# A minibinder for Bdellovibrio CpxP, change by change

Let's begin with a phenylalanine. It sits on a helix of our target, the periplasmic protein CpxP from Bdellovibrio, in a hydrophobic patch bordered by arginines and lysines.

Here is the target sequence, possibly just one domain of the protein: MKFNQFLASVMVLTMISTTALARSPGREARHKGDEILPMEKHFNPEKMKELGLTDEQSAKLKSLRESKKAEFEKLREEMKEARHKFKQMIRSNASREEVQKAFQLMFAKKEQLAQGRLQSILDARDLLTEEQKVKLFSQGK

And here is our starting binder, 66 residues folded into two helices joined by a loop: SPSSEEILRAVQRMRDAQDDVIDFAYELMNKGGKKGKMSDKDDKKLDKLIDAALDARDEAMRALFA

Modelled complex:
């Protein structure tokens, strides 16, 4: 067993980046801009138009956006349900094991959201040619 | 990239925030226990602790993979 691989696996399960949804600095963090997928913030249609996407690339990107939007909406609802269940375990005075399990599930859903955000950015990037990737980076800085 | 010390501090903050949620959850279960009633004040405090723990995890992950 690789010791470093074991440590990385444990750390990935507990520490993969989460984007705390728009709630964290209060209600202002929940404005519509914060609910847009990271892919759409970085790969918006106006910036993509400047890259000269083919019709095929544009169709694939649109399909990717729609698929990821539905996926994130589902994951956000599951996170809300996990949070609700955690609070229910407290109200019902469930066992400490059940409370800890519900707490860990809530954080696992947060991890799924973070992994999904990263994957959507990588999937969108993979639709681009190398020249388009270079141009996009120059536009960002 | 951030130093090992900065990453360790972010991880420690995440652990502390998670412990705060669990500690408060057990406090609520021990003191009120029956019926599962939770005051609006306690419910809001629990939500704030949960949000802080989720944010601290996000910061630790950004430090680790930035």
């Amino acid at each position: 067993m690789k010791f470093n691989q074991f440590l990385a696996s444990v750390m990935v399960l507990t520490m993969i980046s989460t984007t705390a949804l728009a709630r964290s600095p209060g209600r202002e963090a929940r404005h519509k801009g914060d609910e847009i997928l990271p892919m759409e913030k970085h790969f918006n249609p106006e910036k993509m138009k400047e890259l000269g996407l083919t019709d095929e690339q544009s169709a694939k990107l649109k399909s990717l956006r729609e698929s990821k939007k539905a996926e994130f909406e589902k994951l956000r609802e599951e996170m809300k349900e996990a949070r609700h269940k955690f609070k229910q375990m407290i109200r019902s005075n469930a066992s400490r094991e059940e409370v800890q399990k519900a707490f860990q599930l809530m954080f696992a859903k947060k991890e799924q959201l973070a992994q999904g955000r990263l994957q959507s950015i990588l999937d969108a990037r993979d639709l681009l040619t190398e020249e388009q990737k270079v141009k996009l980076f120059s536009q960002g800085k | 990239s951030p130093s090992s010390e900065e990453i360790l501090r972010a991880v420690q903050r995440m652990r502390d925030a998670q412990d705060d949620v669990i500690d408060f959850a057990y406090e609520l279960m021990n003191k009120g226990g029956k019926k599962g009633k939770m005051s609006d004040k306690d419910d809001k405090k629990l939500d704030k602790l949960i949000d802080a723990a989720l944010d601290a995890r996000d910061e630790a992950m950004r430090a680790l993979f930035a």

That phenylalanine is the target's Phe103, and the binder's first helix lies across it. Every structure and outcome you will see is computed, with no experiment behind it. Each mutant is made from the best design so far, the incumbent, and compared with it.

## Q18V

Modeling suggests that, upon Q18V, the binder loses affinity for the target. Gln18, in the first helix, rests against target Phe103 and Phe107. Valine may be too short to do the same, but the mutant cannot be placed reliably, so its contacts are unknown.

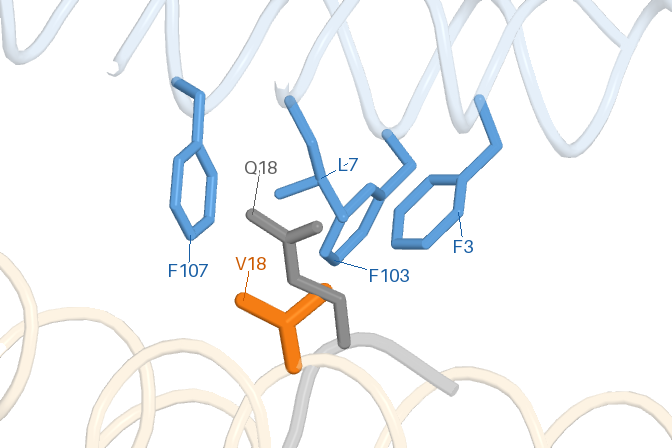
Q18V near target Phe103 and Phe107, with the old side chain gray, the new one orange and target residues blue. Here and below, any dashes link polar atoms that lie close in one sampled model; the discussion ignores those that don't recur across predictions.

## Y26E

From what the model says, Y26E likely diminishes binding. Tyr26, also in the first helix, leans on target Arg96 and hydrogen-bonds to target Gln100. Glutamate offers a complementary charge, yet no dependable pose emerges. Perhaps the ring matters more.

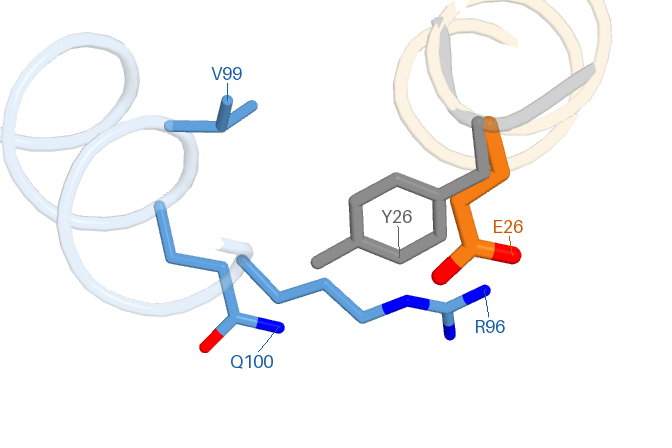
Y26E, laid onto the earlier pose, with target Arg96, Val99 and Gln100.

## Q18Y

Relative to the incumbent, Q18Y is expected to bind worse. You might think a ring would suit target Phe103 and Phe107, but the placement becomes uncertain. Tyrosine may be too bulky and rigid for glutamine's spot.

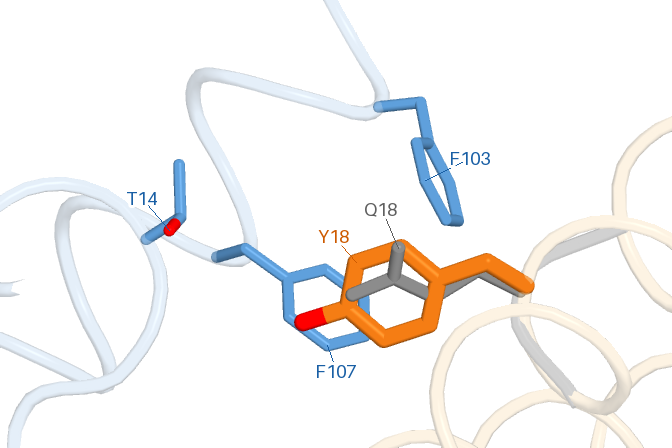
Q18Y, laid onto the earlier pose, with target Phe103 and Phe107.

## A53Y

A note on A53Y: it weakens predicted affinity. Ala53, in the second helix, only grazes target Phe107. With tyrosine there is no trustworthy pose, possibly because the gap is too small for a ring.

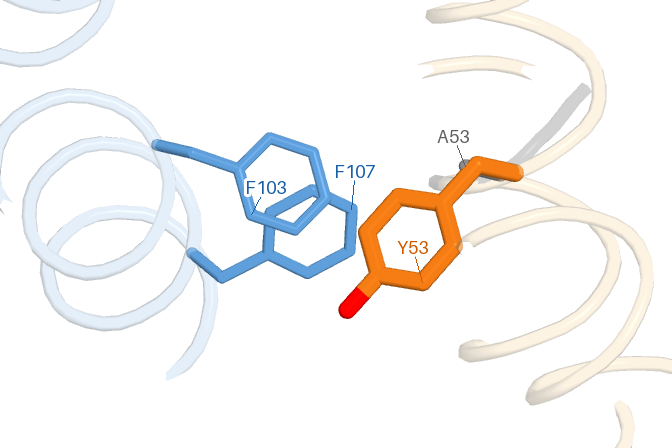
A53Y, laid onto the earlier pose, with target Phe103 and Phe107.

## L28M

With L28M, modeling suggests a loss of affinity. Leu28, in the first helix, sits against target Ile90. Methionine is hydrophobic too, yet the complex is left unresolved, and the contacts do not tell us why.

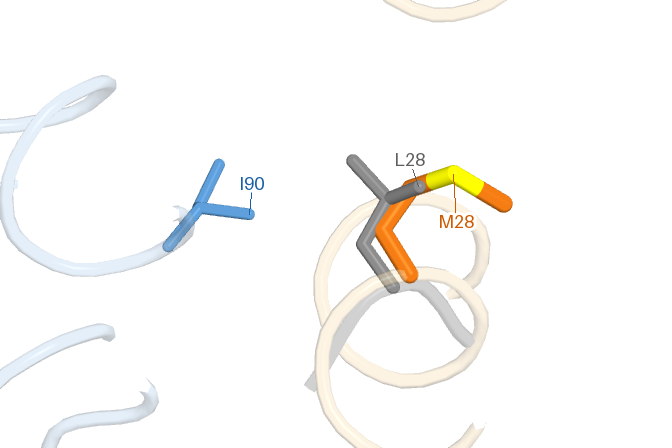
L28M beside target Ile90.

## I22W

The model says I22W likely reduces binding. Ile22 lies directly against target Phe103. Tryptophan yields no reliable arrangement, and its size may crowd the first helix off this patch.

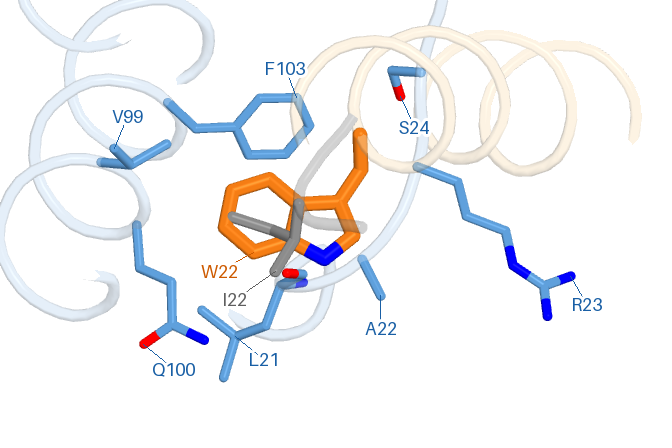
I22W with target Val99, Gln100 and Phe103.

## M29I+K35P

Against the incumbent, M29I+K35P is predicted to bind less well. Met29 reaches from the first helix to target Ile90, Asn93 and Val99, while Lys35, in the loop, brushes target Arg91. The mutant's pose is uncertain; lost reach or a stiffer loop could be responsible.

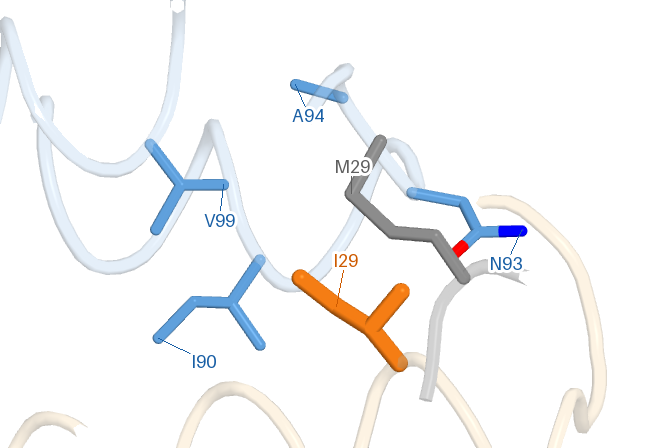
M29I with target Ile90, Asn93 and Val99.

## M29K+M38D

As for M29K+M38D, predicted affinity falls. Both methionines touch target Ile90, and Met38, in the loop, also meets target Arg91. No dependable pose remains. Charges plausibly suit this hydrophobic spot poorly, though we cannot separate the two changes.

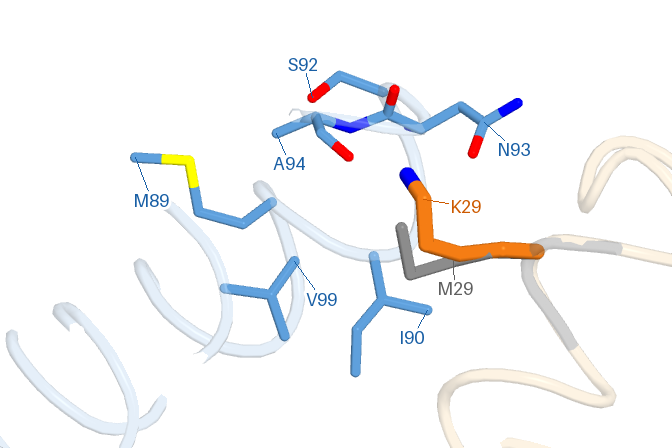
M29K, laid onto the earlier pose, with target Ile90, Asn93 and Val99.

## A25V+D43S

Upon A25V+D43S, the binder loses modeled affinity. Ala25, in the first helix, nestles against target Ile90; Asp43, in the second, forms salt bridges with target Lys87 and Arg91. The mutant cannot be placed with confidence, perhaps from crowding, lost charge, or both.

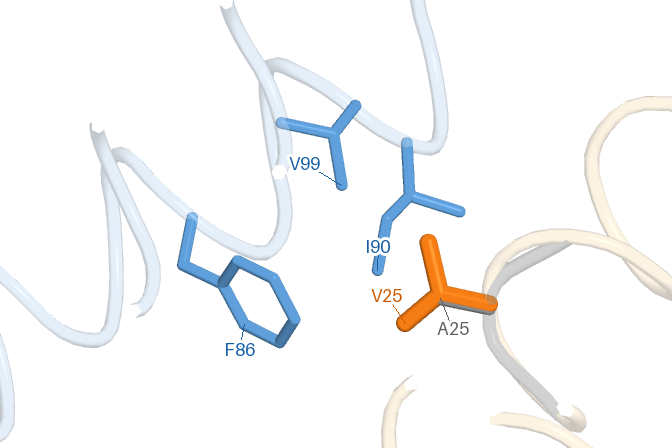
A25V, laid onto the earlier pose, with target Phe86, Ile90 and Val99.

## N30D

From what the model says, N30D likely enhances binding greatly. Asn30, in the first helix, only skims target Arg96. Aspartate has nearly the same shape, but its charge makes a salt bridge there, the likely source of the gain. The pose shifts, and binder Met29 gains a backbone hydrogen bond with target Asn93. This is our new incumbent.

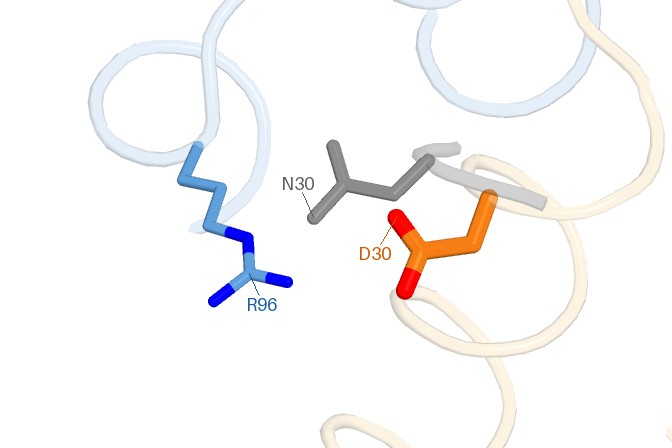
N30D beside target Arg96.

## I50R+A66L

Relative to that incumbent, I50R+A66L is expected to bind far worse, with no credible pose. Ile50, in the second helix, fits against target Arg83, Phe86 and Met106, while the terminal Ala66 hardly reaches target Pro38. Arginine in that hydrophobic, positively bordered spot is the natural suspect, but it is not tested alone.

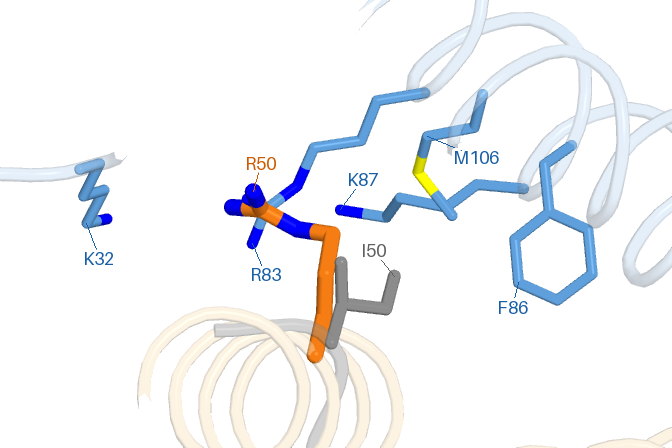
I50R, laid onto the earlier pose, with target Arg83, Phe86 and Met106.

## R15L

A note on R15L: it sharply weakens predicted affinity. Arg15, in the first helix, lies along target Thr19, Ala20 and Leu21, with a backbone-to-backbone hydrogen bond to Ala20. Leucine could in principle keep that bond, so the contacts do not explain why the pose becomes unreliable.

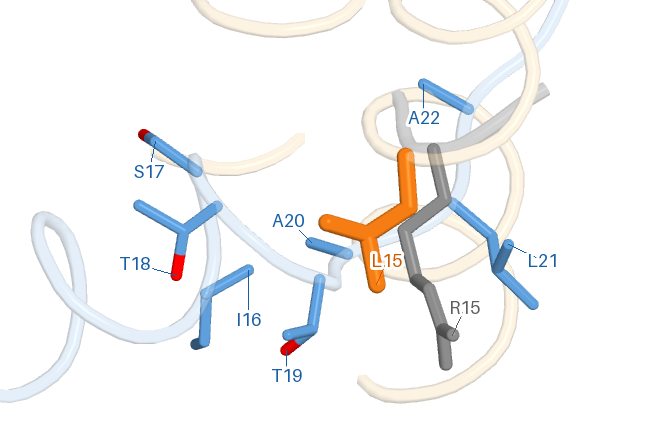
R15L, laid onto the earlier pose, with target Thr19, Ala20 and Leu21.

## L54D

Modeling suggests that L54D costs the binder much of its affinity. Leu54, in the second helix, presses against target Phe107 and Lys110; aspartate only grazes target Arg83 and Lys110. The pose shifts, binder Leu46 leaves target Lys87 and Ile90, and binder Met29 loses its backbone hydrogen bond. A charge may be unwelcome so near the aromatic patch.

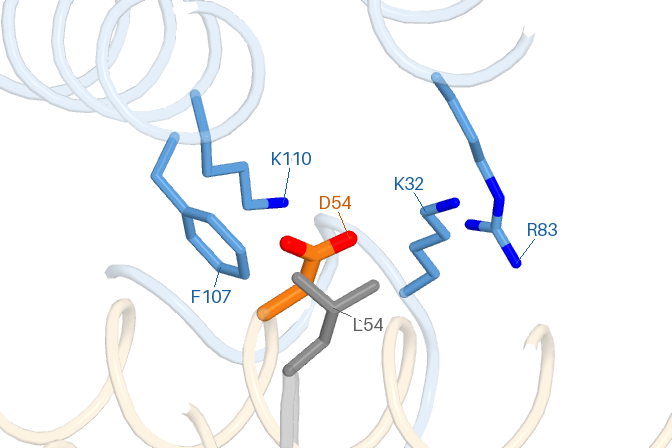
L54D with target Arg83, Phe107 and Lys110.

## Q18R+M61T

According to the model, Q18R+M61T likely enhances binding. Arg18 keeps glutamine's contacts with target Phe103 and Phe107, though not with target Ser17; a long, flexible side chain seems to suit the position. In the second helix, Met61 rests on target Ala114, whereas threonine lightly brushes target Leu13, Ala114 and Leu118.

As the pose shifts, binder Leu64 and Phe65 pick up target Val10 and Phe6, respectively. We cannot divide the credit, and both changes join Asp30 in the incumbent.

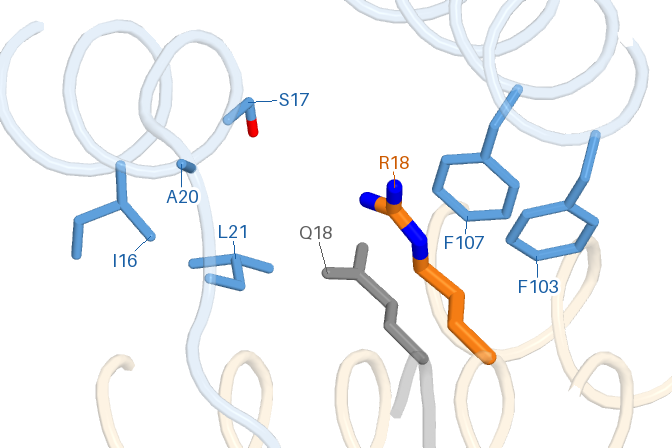
Q18R with target Ser17, Phe103 and Phe107.

## Y26K

Compared with the incumbent, Y26K is predicted to bind far worse. Tyrosine's contact with target Arg96 and hydrogen bond to target Gln100 give way to a positive charge beside that arginine. The pose shifts, and binder Met29 loses Arg96 too. Repulsion may contribute, but glutamate also fared poorly here, which points to tyrosine itself.

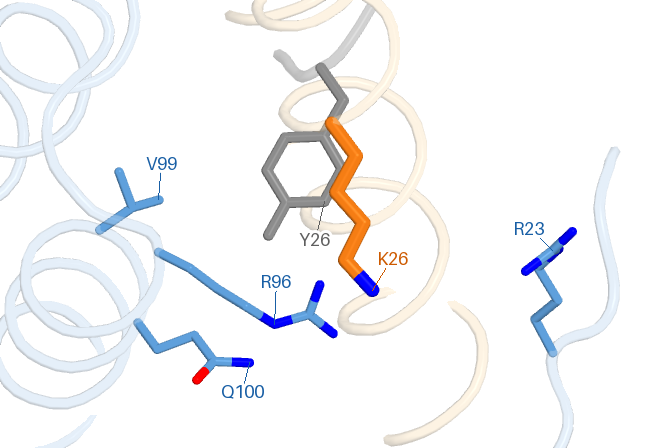
Y26K with target Arg96 and Gln100.

## G36T+L54D

As for G36T+L54D, it lowers predicted affinity. In the loop, threonine only brushes target Arg91, as glycine does. Asp54 now forms a salt bridge with target Lys110 but gives up target Phe107, and in the shifted pose binder Asp58 loses its own bridge to Lys110. The new bridge may merely replace the old.

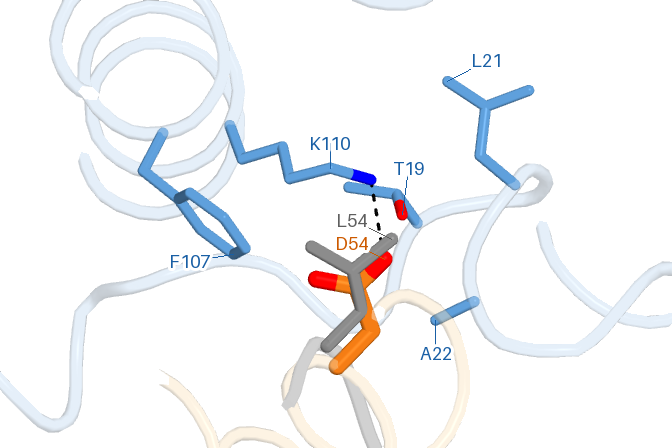
L54D, with the old binder laid onto the new pose, near target Phe107 and Lys110.

## M38E+D58R

Upon M38E+D58R, modeled affinity drops steeply. Met38 loses target Ile90 and Arg91, position 58 in the second helix loses its salt bridge to target Lys110, and neither replacement holds a lasting contact. The pose shifts, and binder Gly33 loses a backbone hydrogen bond with target Asn93. Either change could be responsible.

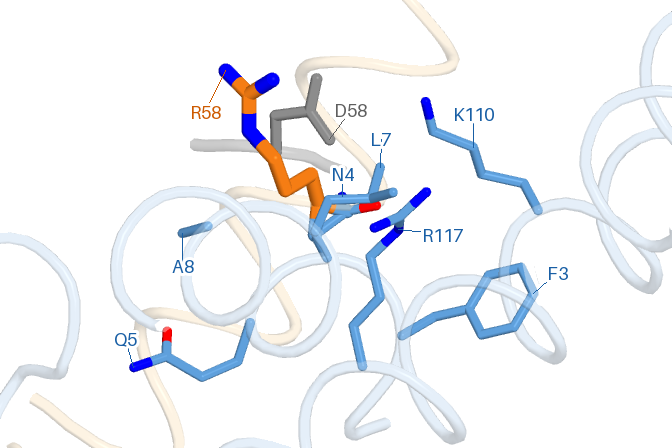
D58R with target Lys110 and Arg117.

## G36W+L54N

From what the model says, G36W+L54N likely improves binding. Where Gly36 only brushes target Arg91, tryptophan settles against target Ile90. Asn54 keeps target Lys110 and lets go of target Phe107, so leucine appears dispensable here, at least alongside Trp36.

The pose shifts: binder Arg18 trades target Phe103 for a salt bridge with target Glu111, binder Val21 gains target Phe107, and binder Met29 leaves Ile90. Neither change is tested alone, and the pair enters the incumbent.

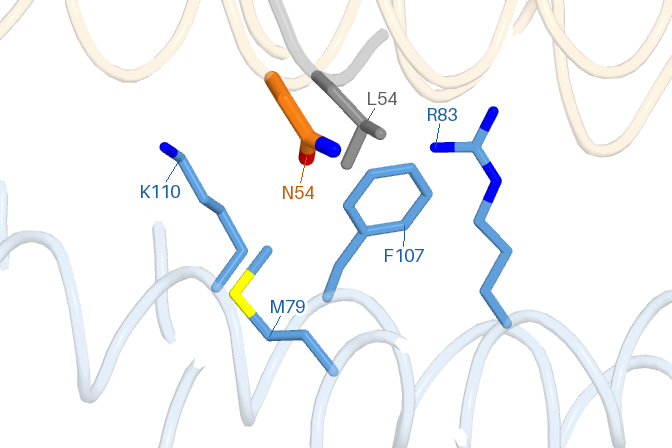
L54N with target Phe107 and Lys110.

## R18W+D47Y

Relative to the incumbent, R18W+D47Y is expected to bind far worse. Arg18 touches target Phe107 and pairs with target Glu111; Asp47, in the second helix, bridges to target Arg83 and Lys87. Aromatic replacements cannot make those salt bridges, which may be why no reliable pose survives.

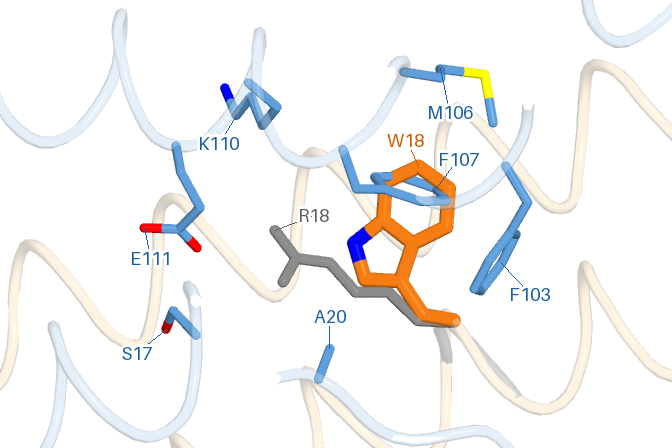
R18W, laid onto the earlier pose, with target Phe107 and Glu111.

## What this target wants

The best design carries Q18R+N30D+G36W+L54N+M61T. It is predicted to bind far better than the start, with a confidently modeled interface.

Here is its sequence: SPSSEEILRAVQRMRDARDDVIDFAYELMDKGGKKWKMSDKDDKKLDKLIDAANDARDEATRALFA

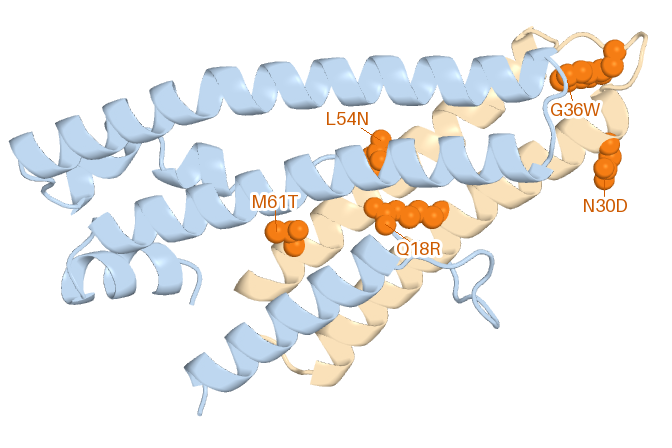
The final complex, target pale blue and binder pale orange, with side chains that differ from the start as orange spheres.

So what do the predictions favor? First, a close-fitting hydrophobic center. Binder Val21, Ile22, Ala25, Ile50 and Ala53 cover target Phe86, Phe103 and Phe107, while binder Leu28, Trp36 and Met38 gather around target Ile90. Farther along, binder Leu64 and Phe65 meet a patch around target Leu118.

Second, they favor complementary charges at the rim. The clearest case is binder Asp30 opposite target Arg96, next to a binder Tyr26 worth keeping. Binder Asp43, Asp47 and Asp51 face target Arg83, Lys87 and Arg91; binder Asp58 pairs with target Lys110; and binder Arg18 and Arg57 pair with target Glu111.

Finally, the predictions argue against rings at binder positions 18, 22 and 53, valine at 18, methionine at 28, leucine at 15, and either charge at 26. Paired changes suggest keeping charges out of 29, 38 and 50 as well. At 54, they favor a neutral side chain over aspartate, even with a target lysine next door.